Engineer: The target is the FAD assembly factor SdhE from Alphaproteobacteria, and the binder is an antibody Fv.

Target sequence: MDPRRKRLLFRANHMGMQETDLLLGGFANAFMADMSETLVDQFEALLKEGDNDLLNWITGKQEPPAALDNDLMKRLRAFKDNNLKP

Starting design: VH: QVQLVQSGAEVKKPGASVKVSCKASGYTFTYQVIHWVRQAPGQGLEWMGYIILSTGRTKYNEKFKGKATMTSDTSASTAYMELSSLRSDDTAVYYCAREEDILPPGLDYWGQGTTVTVSS VL: DIVMTQSPSTLSASVGDRVTITCKASQSISDFLAWYQQKPGKAPKLLISDASTLQSGVPSRFSGSGSGTEFTLTISSLQPDDFATYFCQQGLNFPLTFGQGTKLEIK

The predicted pose of the binder on its target:
């Protein structure tokens, strides 16, 4: 796995909140090594946002900005529904 | 235009192995994820795994770990799948198919299929 | 593994008919569903991605709908070229899985 993806994987697992670590870290653990550069770019853009905003977007409590309302956001919502259900 | 061309049909005896090739052409700037899908006679489709041509990284359906080995030759734009210790229930058509990413929803280009027949 | 179940297994219909094929997932897959057409001796052909997105070159009589666990493929006016086997496939989780197929036959 290249250095960029290793750094993003580390960041995703160390967001600071347990919920975001489980969700974003779990997604990255499963897919980061093999995703296209397009998906990696989209994932990196999400990691620049705050934890609370990310959770609100992924849980559907708030609409994400148009620039982040992409295929990766849709997959994260589905990943949450199948891997973090109460 | 993307094309996937597979190697020809194989007839093998139980215990032998077979290596199927899948040559990709017609792309310019995208990384290529090549999936392998099998179809036993009169049966449905079964996903076996994928390989990323540029890196050689693989993911296997657990059902086929130890049976199938996927490799690639990036300079030849070719993916390979080797089946070992063949049994009669390995008789099937084996397809390669392309996805632009590992997170589908669709395999948009398919090879013509390679029939592998295992008989004594 | 996510199990995909298609119904019916076999469907007999006439040219001009409206036909519907159903696919059910064992758990929610959002809209990460593809439909394929396969004719005897040929590789599958992708018809629809993301449950409802028609692939380039696929006739507009084909449409897909659904989200979550239930999905449909509809052919609004059946043509002779449409007699084939149809498969759905989920693309949410590995292993990727296909429905068992629906054979569409001439009545």
């Amino acid at each position: 796995m290249d250095p960029r993806r290793k750094r993003l994987l580390f960041r995703a697992n160390h967001m600071g909140m347990q919920e975001t670590d489980l969700l974003l870290g779990g997604f990255a653990n499963a897919f980061m090594a093999d995703m296209s550069e397009t998906l990696v770019d989209q994932f990196e853009a999400l990691l620049k946002e705050g934890d609370n905003d990310l959770l609100n977007w992924i849980t559907g409590k708030q609409e994400p900005p148009a620039a982040l309302d992409n295929d990766l956001m849709k997959r994260l919502r589905a990943f949450k529904d199948n891997n973090l259900k109460p | 235009q993307v094309q996937l061309v597979q190697s020809g049909a194989e007839v093998k005896k139980p215990g032998a192995s077979v290596k199927v090739s899948c040559k990709a052409s017609g792309y310019t700037f995208t990384y290529q994820v090549i999936h392998w899908v099998r179809q036993a006679p009169g049966q449905g489709l079964e996903w076996m795994g994928y390989i990323i041509l540029s890196t050689g990284r693989t993911k296997y359906n657990e059902k086929f770990k130890g049976k199938a080995t996927m490799t690639s030759d990036t300079s030849a734009s070719t993916a390979y799948m080797e089946l070992s210790s063949l049994r009669s229930d390995d008789t099937a058509v084996y397809y390669c198919a392309r996805e632009e990413d590992i997170l589908p929803p669709g395999l948009d280009y398919w090879g013509q299929g390679t029939t592998v027949t295992v008989s004594s | 593994d996510i199990v995909m179940t298609q119904s019916p297994s076999t469907l007999s219909a006439s040219v001009g008919d409206r036909v519907t094929i159903t696919c059910k997932a064992s758990q929610s897959i959002s809209d990460f569903l593809a439909w394929y057409q396969q004719k005897p001796g040929k590789a599958p052909k992708l018809l629809i991605s993301d449950a409802s997105t028609l692939q380039s070159g696929v006739p507009s009589r084909f449409s897909g709908s659904g989200s979550g666990t239930e999905f449909t493929l509809t052919i609004s006016s059946l043509q002779p070229d449409d007699f084939a086997t149809y498969f759905c496939q989920q693309g949410l989780n590995f292993p990727l899985t296909f429905g068992q197929g629906t054979k569409l036959e001439i009545k």

How does this design sit on the target?

Analyst: Every structure and outcome here is a computed prediction, with no experimental confirmation. Residues are numbered sequentially along each chain, not by an antibody scheme.

VH gathers around target D34: Y50 hydrogen-bonds to it, I52 rests against it, and R57 forms a salt bridge with it. VH Y31 hydrogen-bonds to the backbone of target D34 and S36. In CDR-H3, D101 engages target S36 and L39, while I102 and L103 between them cover target F31, D34, M35 and R75. VL lies along a target helix, meeting K74, R75, A78 and N82, and also touches target F31.

Engineer: The first round is VL G91N. What happens?

Analyst: This CDR-L3 glycine hydrogen-bonds to target R75 through its backbone. The substitution is predicted to weaken binding greatly. No reliable placement of the variant emerges, so its contacts cannot explain the loss, and the starting design stays.

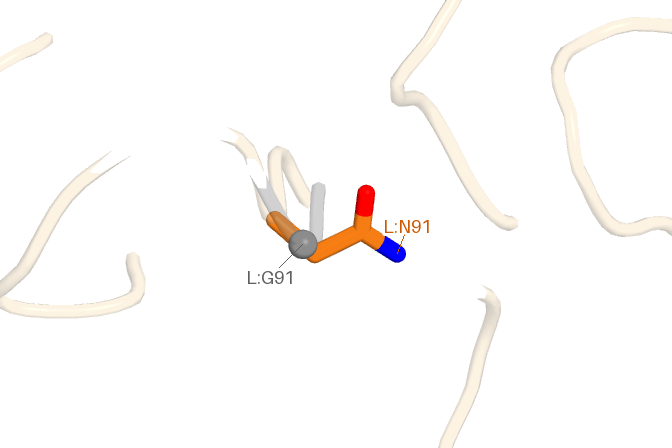
VL G91N, with the old residue gray and the new one orange; target residues, blue in these close-ups, are too distant to appear here. In every panel, a dashed line is a polar contact in that particular model; the text follows the consensus of the predictions, so the two can differ.

Engineer: What about VH R57L?

Analyst: The arginine, in CDR-H2, lies against target D34 and pairs with its charge. Leucine is expected to reduce affinity sharply. The binding pose becomes uncertain, plausibly because a shorter, uncharged side chain cannot supply the salt bridge.

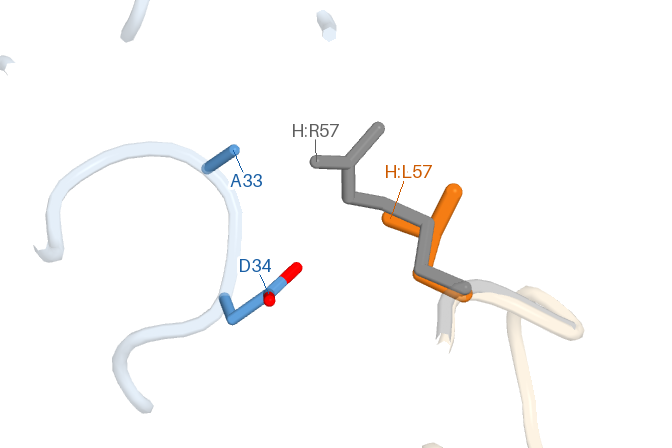
VH R57L overlaid on the earlier pose, beside target A33 and D34.

Engineer: And VH R57M at the same position?

Analyst: This replaces the same salt-bridge partner of target D34, and predicted binding is again greatly reduced, with no dependable pose. Methionine is long and flexible but neutral. Together with the leucine result, that suggests the positive charge matters, and R57 stays.

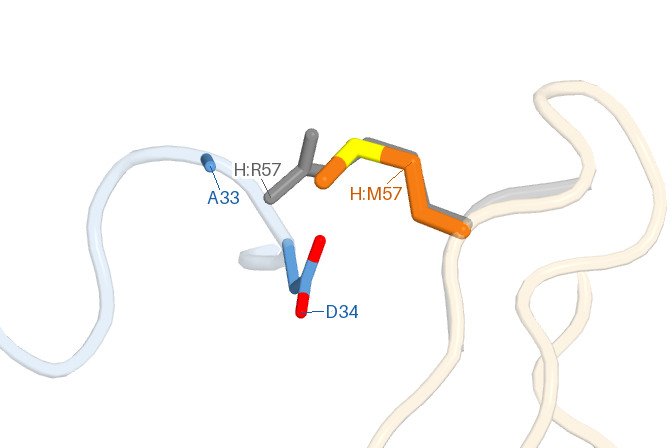
VH R57M overlaid on the earlier pose, beside target A33 and D34.

Engineer: How does VH L103F fare?

Analyst: This CDR-H3 leucine touches target F31 and R75, and its backbone hydrogen-bonds to that arginine. Phenylalanine is predicted to strengthen binding, making this the best design so far. It keeps those contacts and also reaches target F27 and L39, while VH R57 gains contact with target A33. The larger ring probably fills this hydrophobic patch more completely.

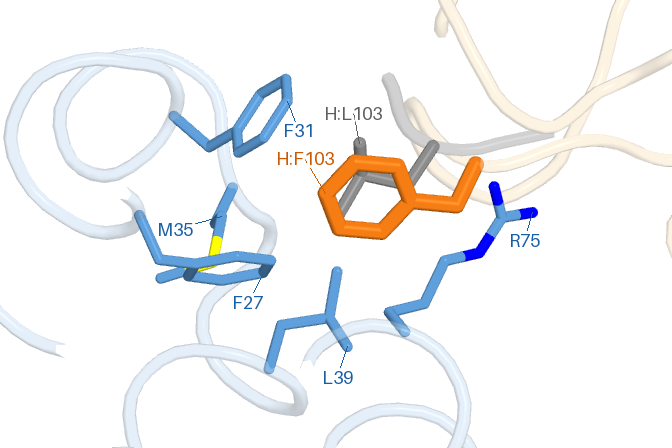
VH L103F among target F27, F31, M35, L39 and R75.

Engineer: Building on that, what does VH F103Y do?

Analyst: The phenylalanine sits among target F27, F31, L39 and R75. Tyrosine is predicted to diminish binding severely, so F103 stays. The variant cannot be placed with confidence. Since tyrosine adds only a hydroxyl, a likely reason is that this largely nonpolar site lacks either the room or a hydrogen-bond partner for it.

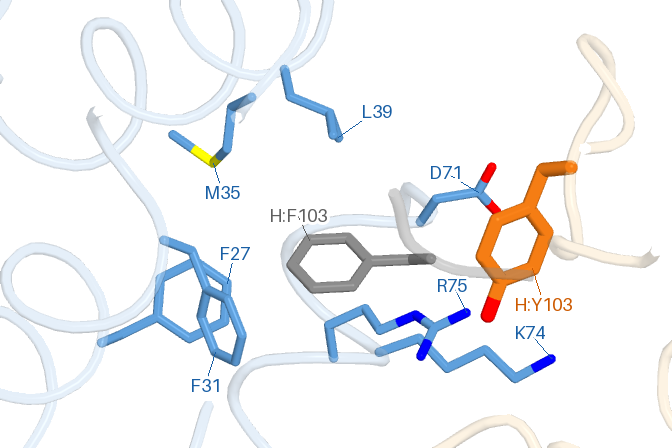
VH F103Y superimposed on the earlier pose, with target residues including F27, F31, L39 and R75.

Engineer: What about its neighbour, with VH I102K?

Analyst: The isoleucine rests on target F31, D34 and M35. The predicted effect is strongly negative, and no clear pose emerges. Although target D34 is acidic, lysine would also put a charge beside the nonpolar F31 and M35, which probably costs more than any charge pairing could return.

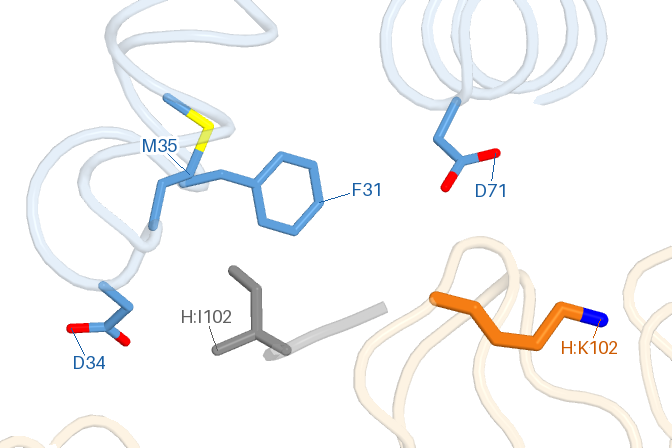
VH I102K superimposed on the earlier pose, with target F31, D34, M35 and D71.

Engineer: And VH I102L?

Analyst: Starting from the same isoleucine against target F31, D34 and M35, predicted binding is essentially unchanged. Leucine touches the same residues, though VH D101 loses its packing and backbone-directed hydrogen bond with target S36, and VH F103 loses its backbone hydrogen bond to target R75. The position seems to accept another hydrophobic side chain of similar size. With nothing gained, I102 remains.

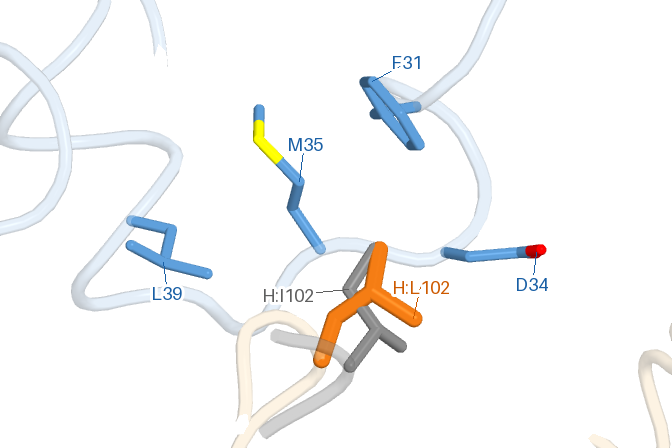
VH I102L with target F31, D34, M35 and L39.

Engineer: What does VL G91N do now that VH F103 is present?

Analyst: The glycine still offers its backbone to target R75. This time the predicted effect is neutral, and glycine is kept. Asparagine makes the same hydrogen bond, which needs no particular side chain. The only difference from the first round is VH L103F, so the fuller hydrophobic contact may make the interface more tolerant.

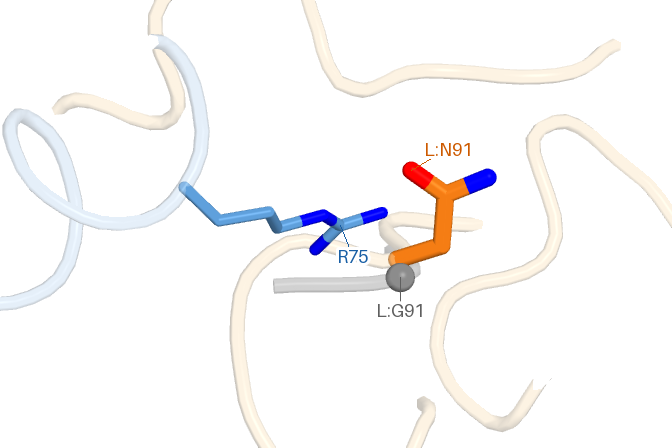
VL G91N beside target R75.

Engineer: How about VH Y50N?

Analyst: This CDR-H2 tyrosine both leans on target D34 and hydrogen-bonds to it. Asparagine is expected to reduce affinity greatly, and the pose is left unresolved. It can form hydrogen bonds too, but it is probably too short to reach, and it lacks the ring's packing surface.

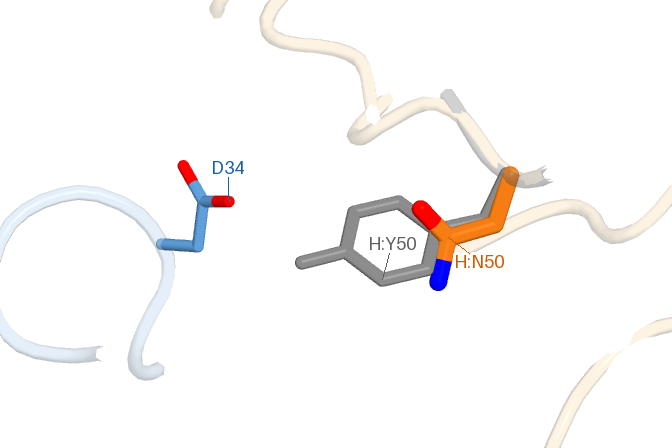
VH Y50N laid over the earlier pose, near target D34.

Engineer: What comes of VH D101Y?

Analyst: The aspartate hydrogen-bonds to both the side chain and the backbone of target S36, and nestles against S36 and L39. Tyrosine is predicted to weaken binding drastically. There is no trustworthy pose to inspect, but a bulky ring is unlikely to reproduce the close hydrogen bonding of a small carboxylate.

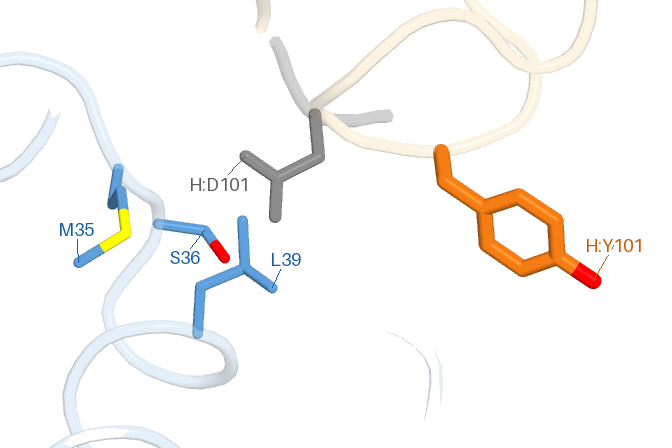
VH D101Y laid over the earlier pose, near target M35, S36 and L39.

Engineer: And VH F103Q?

Analyst: The ring being replaced contacts target F27, F31, L39 and R75. Predicted binding is reduced, so the best design so far still carries only VH L103F. The variant's placement is uncertain. Like tyrosine, glutamine brings a polar group to the patch, which fits a preference for a wholly nonpolar side chain.

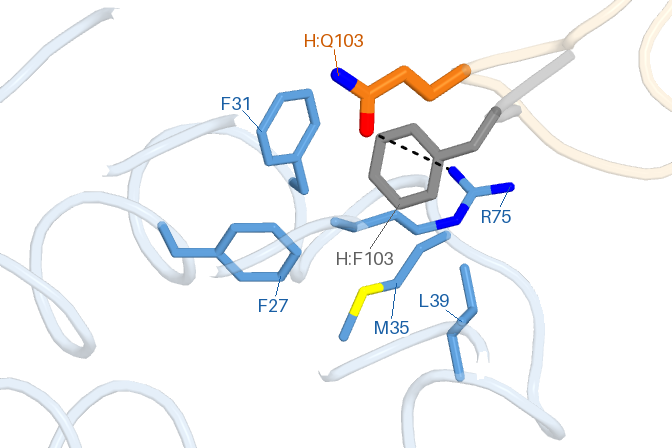
VH F103Q with target F27, F31, M35, L39 and R75.

Engineer: What does VH E99S do?

Analyst: This CDR-H3 glutamate has no consistent contact with the target. Serine is expected to enhance affinity, and it joins VH L103F in the best design so far. It makes no lasting contact either, so contacts do not explain the gain. An effect on the loop's shape or charge is possible, but that is conjecture.

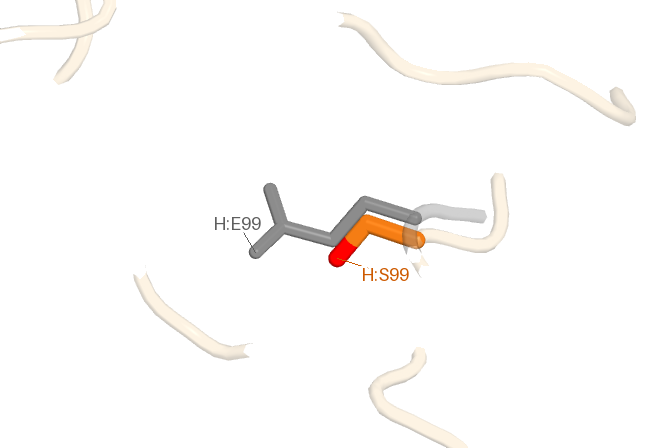
VH E99S, with no target residue near enough to be drawn.

Engineer: With both carried forward, what about VL S30R?

Analyst: The serine, in CDR-L1, does not engage the target in any sustained way. Arginine is predicted to boost binding and is carried forward. It lies against target A78 and forms a salt bridge with target D81, although VH F103 loses its backbone hydrogen bond to target R75. The gain probably comes from a long, positive side chain reaching an acid that serine cannot.

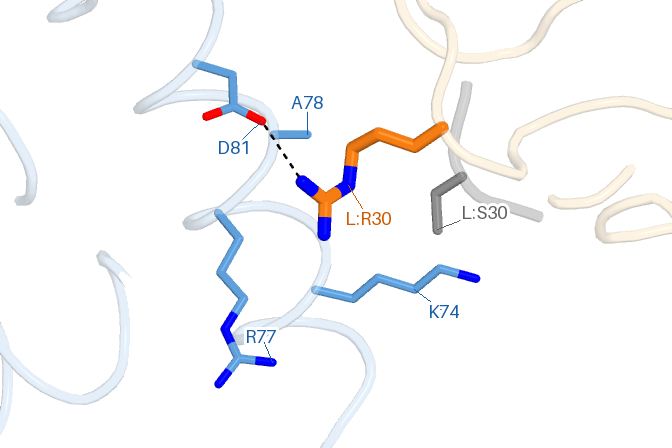
VL S30R with target K74, R77, A78 and D81.

Engineer: How does VL G91N behave in this design?

Analyst: The glycine's contact is still its backbone hydrogen bond to target R75. Predicted binding is about unchanged, so glycine stays. Asparagine again preserves that bond, consistent with its being tolerated, without benefit, in designs carrying VH F103.

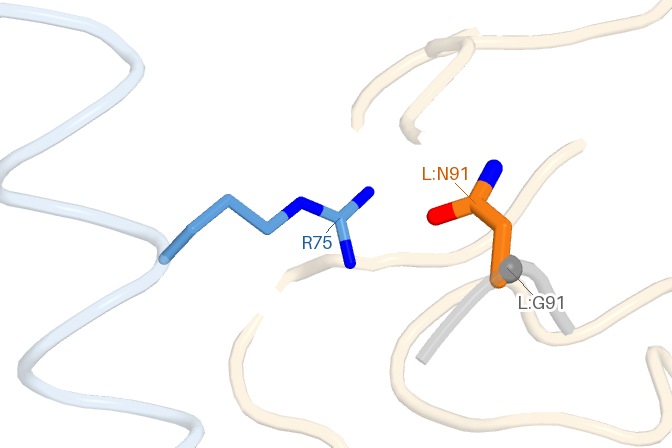
VL G91N next to target R75.

Engineer: What about VH P104S?

Analyst: This CDR-H3 proline only grazes target R75. Serine is expected to leave affinity much the same and is not adopted. Its contact with that arginine is just as marginal, while VH F103 regains its backbone hydrogen bond there. Proline's rigidity appears dispensable.

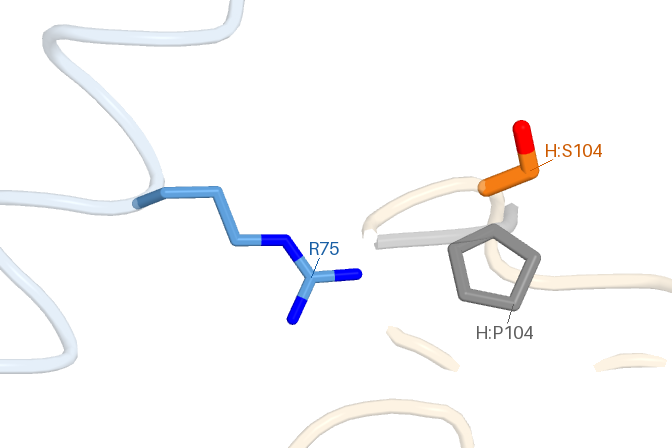
VH P104S near target R75.

Engineer: And VH I52H?

Analyst: The isoleucine, in CDR-H2, rests against target D34. The predicted effect is strongly negative, so I52 stays. Histidine still touches target D34, and VH F103 gains contact with target M35, but VH Y31 loses its hydrogen bond to the backbone of target S36. The polar ring may fit poorly and disturb its neighbours, though these modest changes do not fully explain so large a drop.

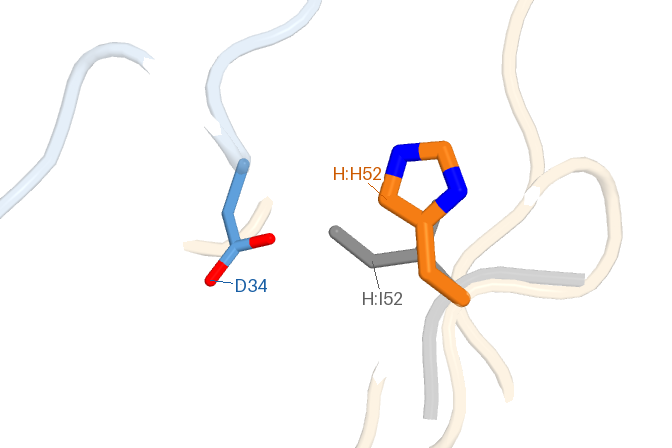
VH I52H beside target D34.

Engineer: What happens with VH P104K?

Analyst: Again the proline merely brushes target R75. Predicted binding is effectively unchanged, and proline is kept. Lysine forms a salt bridge with target D71, and VH F103 picks up target M35. The new pairing may only just repay the cost of ordering and desolvating a flexible, charged side chain.

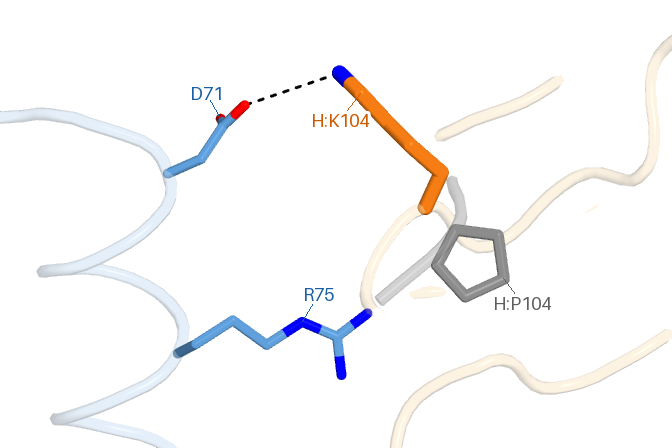
VH P104K with target D71 and R75.

Engineer: Which design is best overall?

Analyst: It combines VH E99S/L103F with VL S30R. Its predicted binding is greatly improved over the start, and the modelled interface is moderately confident.

Final design: VH: QVQLVQSGAEVKKPGASVKVSCKASGYTFTYQVIHWVRQAPGQGLEWMGYIILSTGRTKYNEKFKGKATMTSDTSASTAYMELSSLRSDDTAVYYCARSEDIFPPGLDYWGQGTTVTVSS VL: DIVMTQSPSTLSASVGDRVTITCKASQSIRDFLAWYQQKPGKAPKLLISDASTLQSGVPSRFSGSGSGTEFTLTISSLQPDDFATYFCQQGLNFPLTFGQGTKLEIK

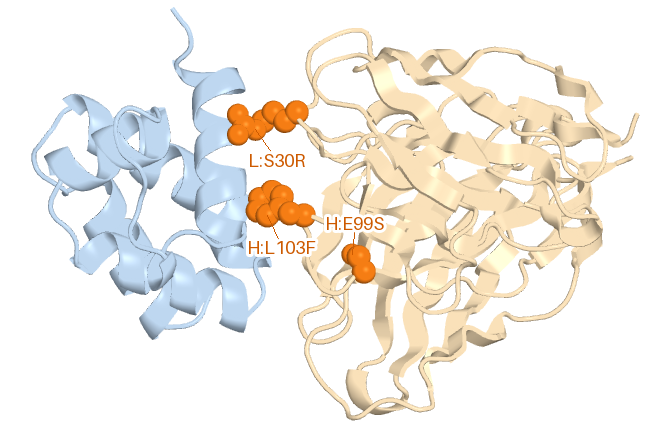
The whole final complex, with the target pale blue, the binder pale orange, and the side chains of VH E99S/L103F and VL S30R as orange spheres.

Engineer: So what does this target want from a binder?

Analyst: The predictions favor a nonpolar centre flanked by matched polar groups. At the centre, they favor phenylalanine at VH 103 against target F27, F31, L39 and R75, with isoleucine or leucine at VH 102. Around target D34 they favor the positive VH R57, the hydrogen-bonding ring of VH Y50 and the aliphatic VH I52, with the small, acidic VH D101 holding target S36.

On the other flank, they favor arginine at VL 30 opposite target D81. In the final model, VL D31 and D50 also pair with target K74, and VH Y31 bonds to the target backbone, though no substitution tests these. Serine is preferred to glutamate at VH 99 for unclear reasons, while the substitutions at VH 104 and VL 91 bring no predicted gain.

The predictions argue against putting polar or charged groups into the hydrophobic centre, removing the positive charge at VH 57, and swapping the partners of target D34 and S36 for side chains of very different shape.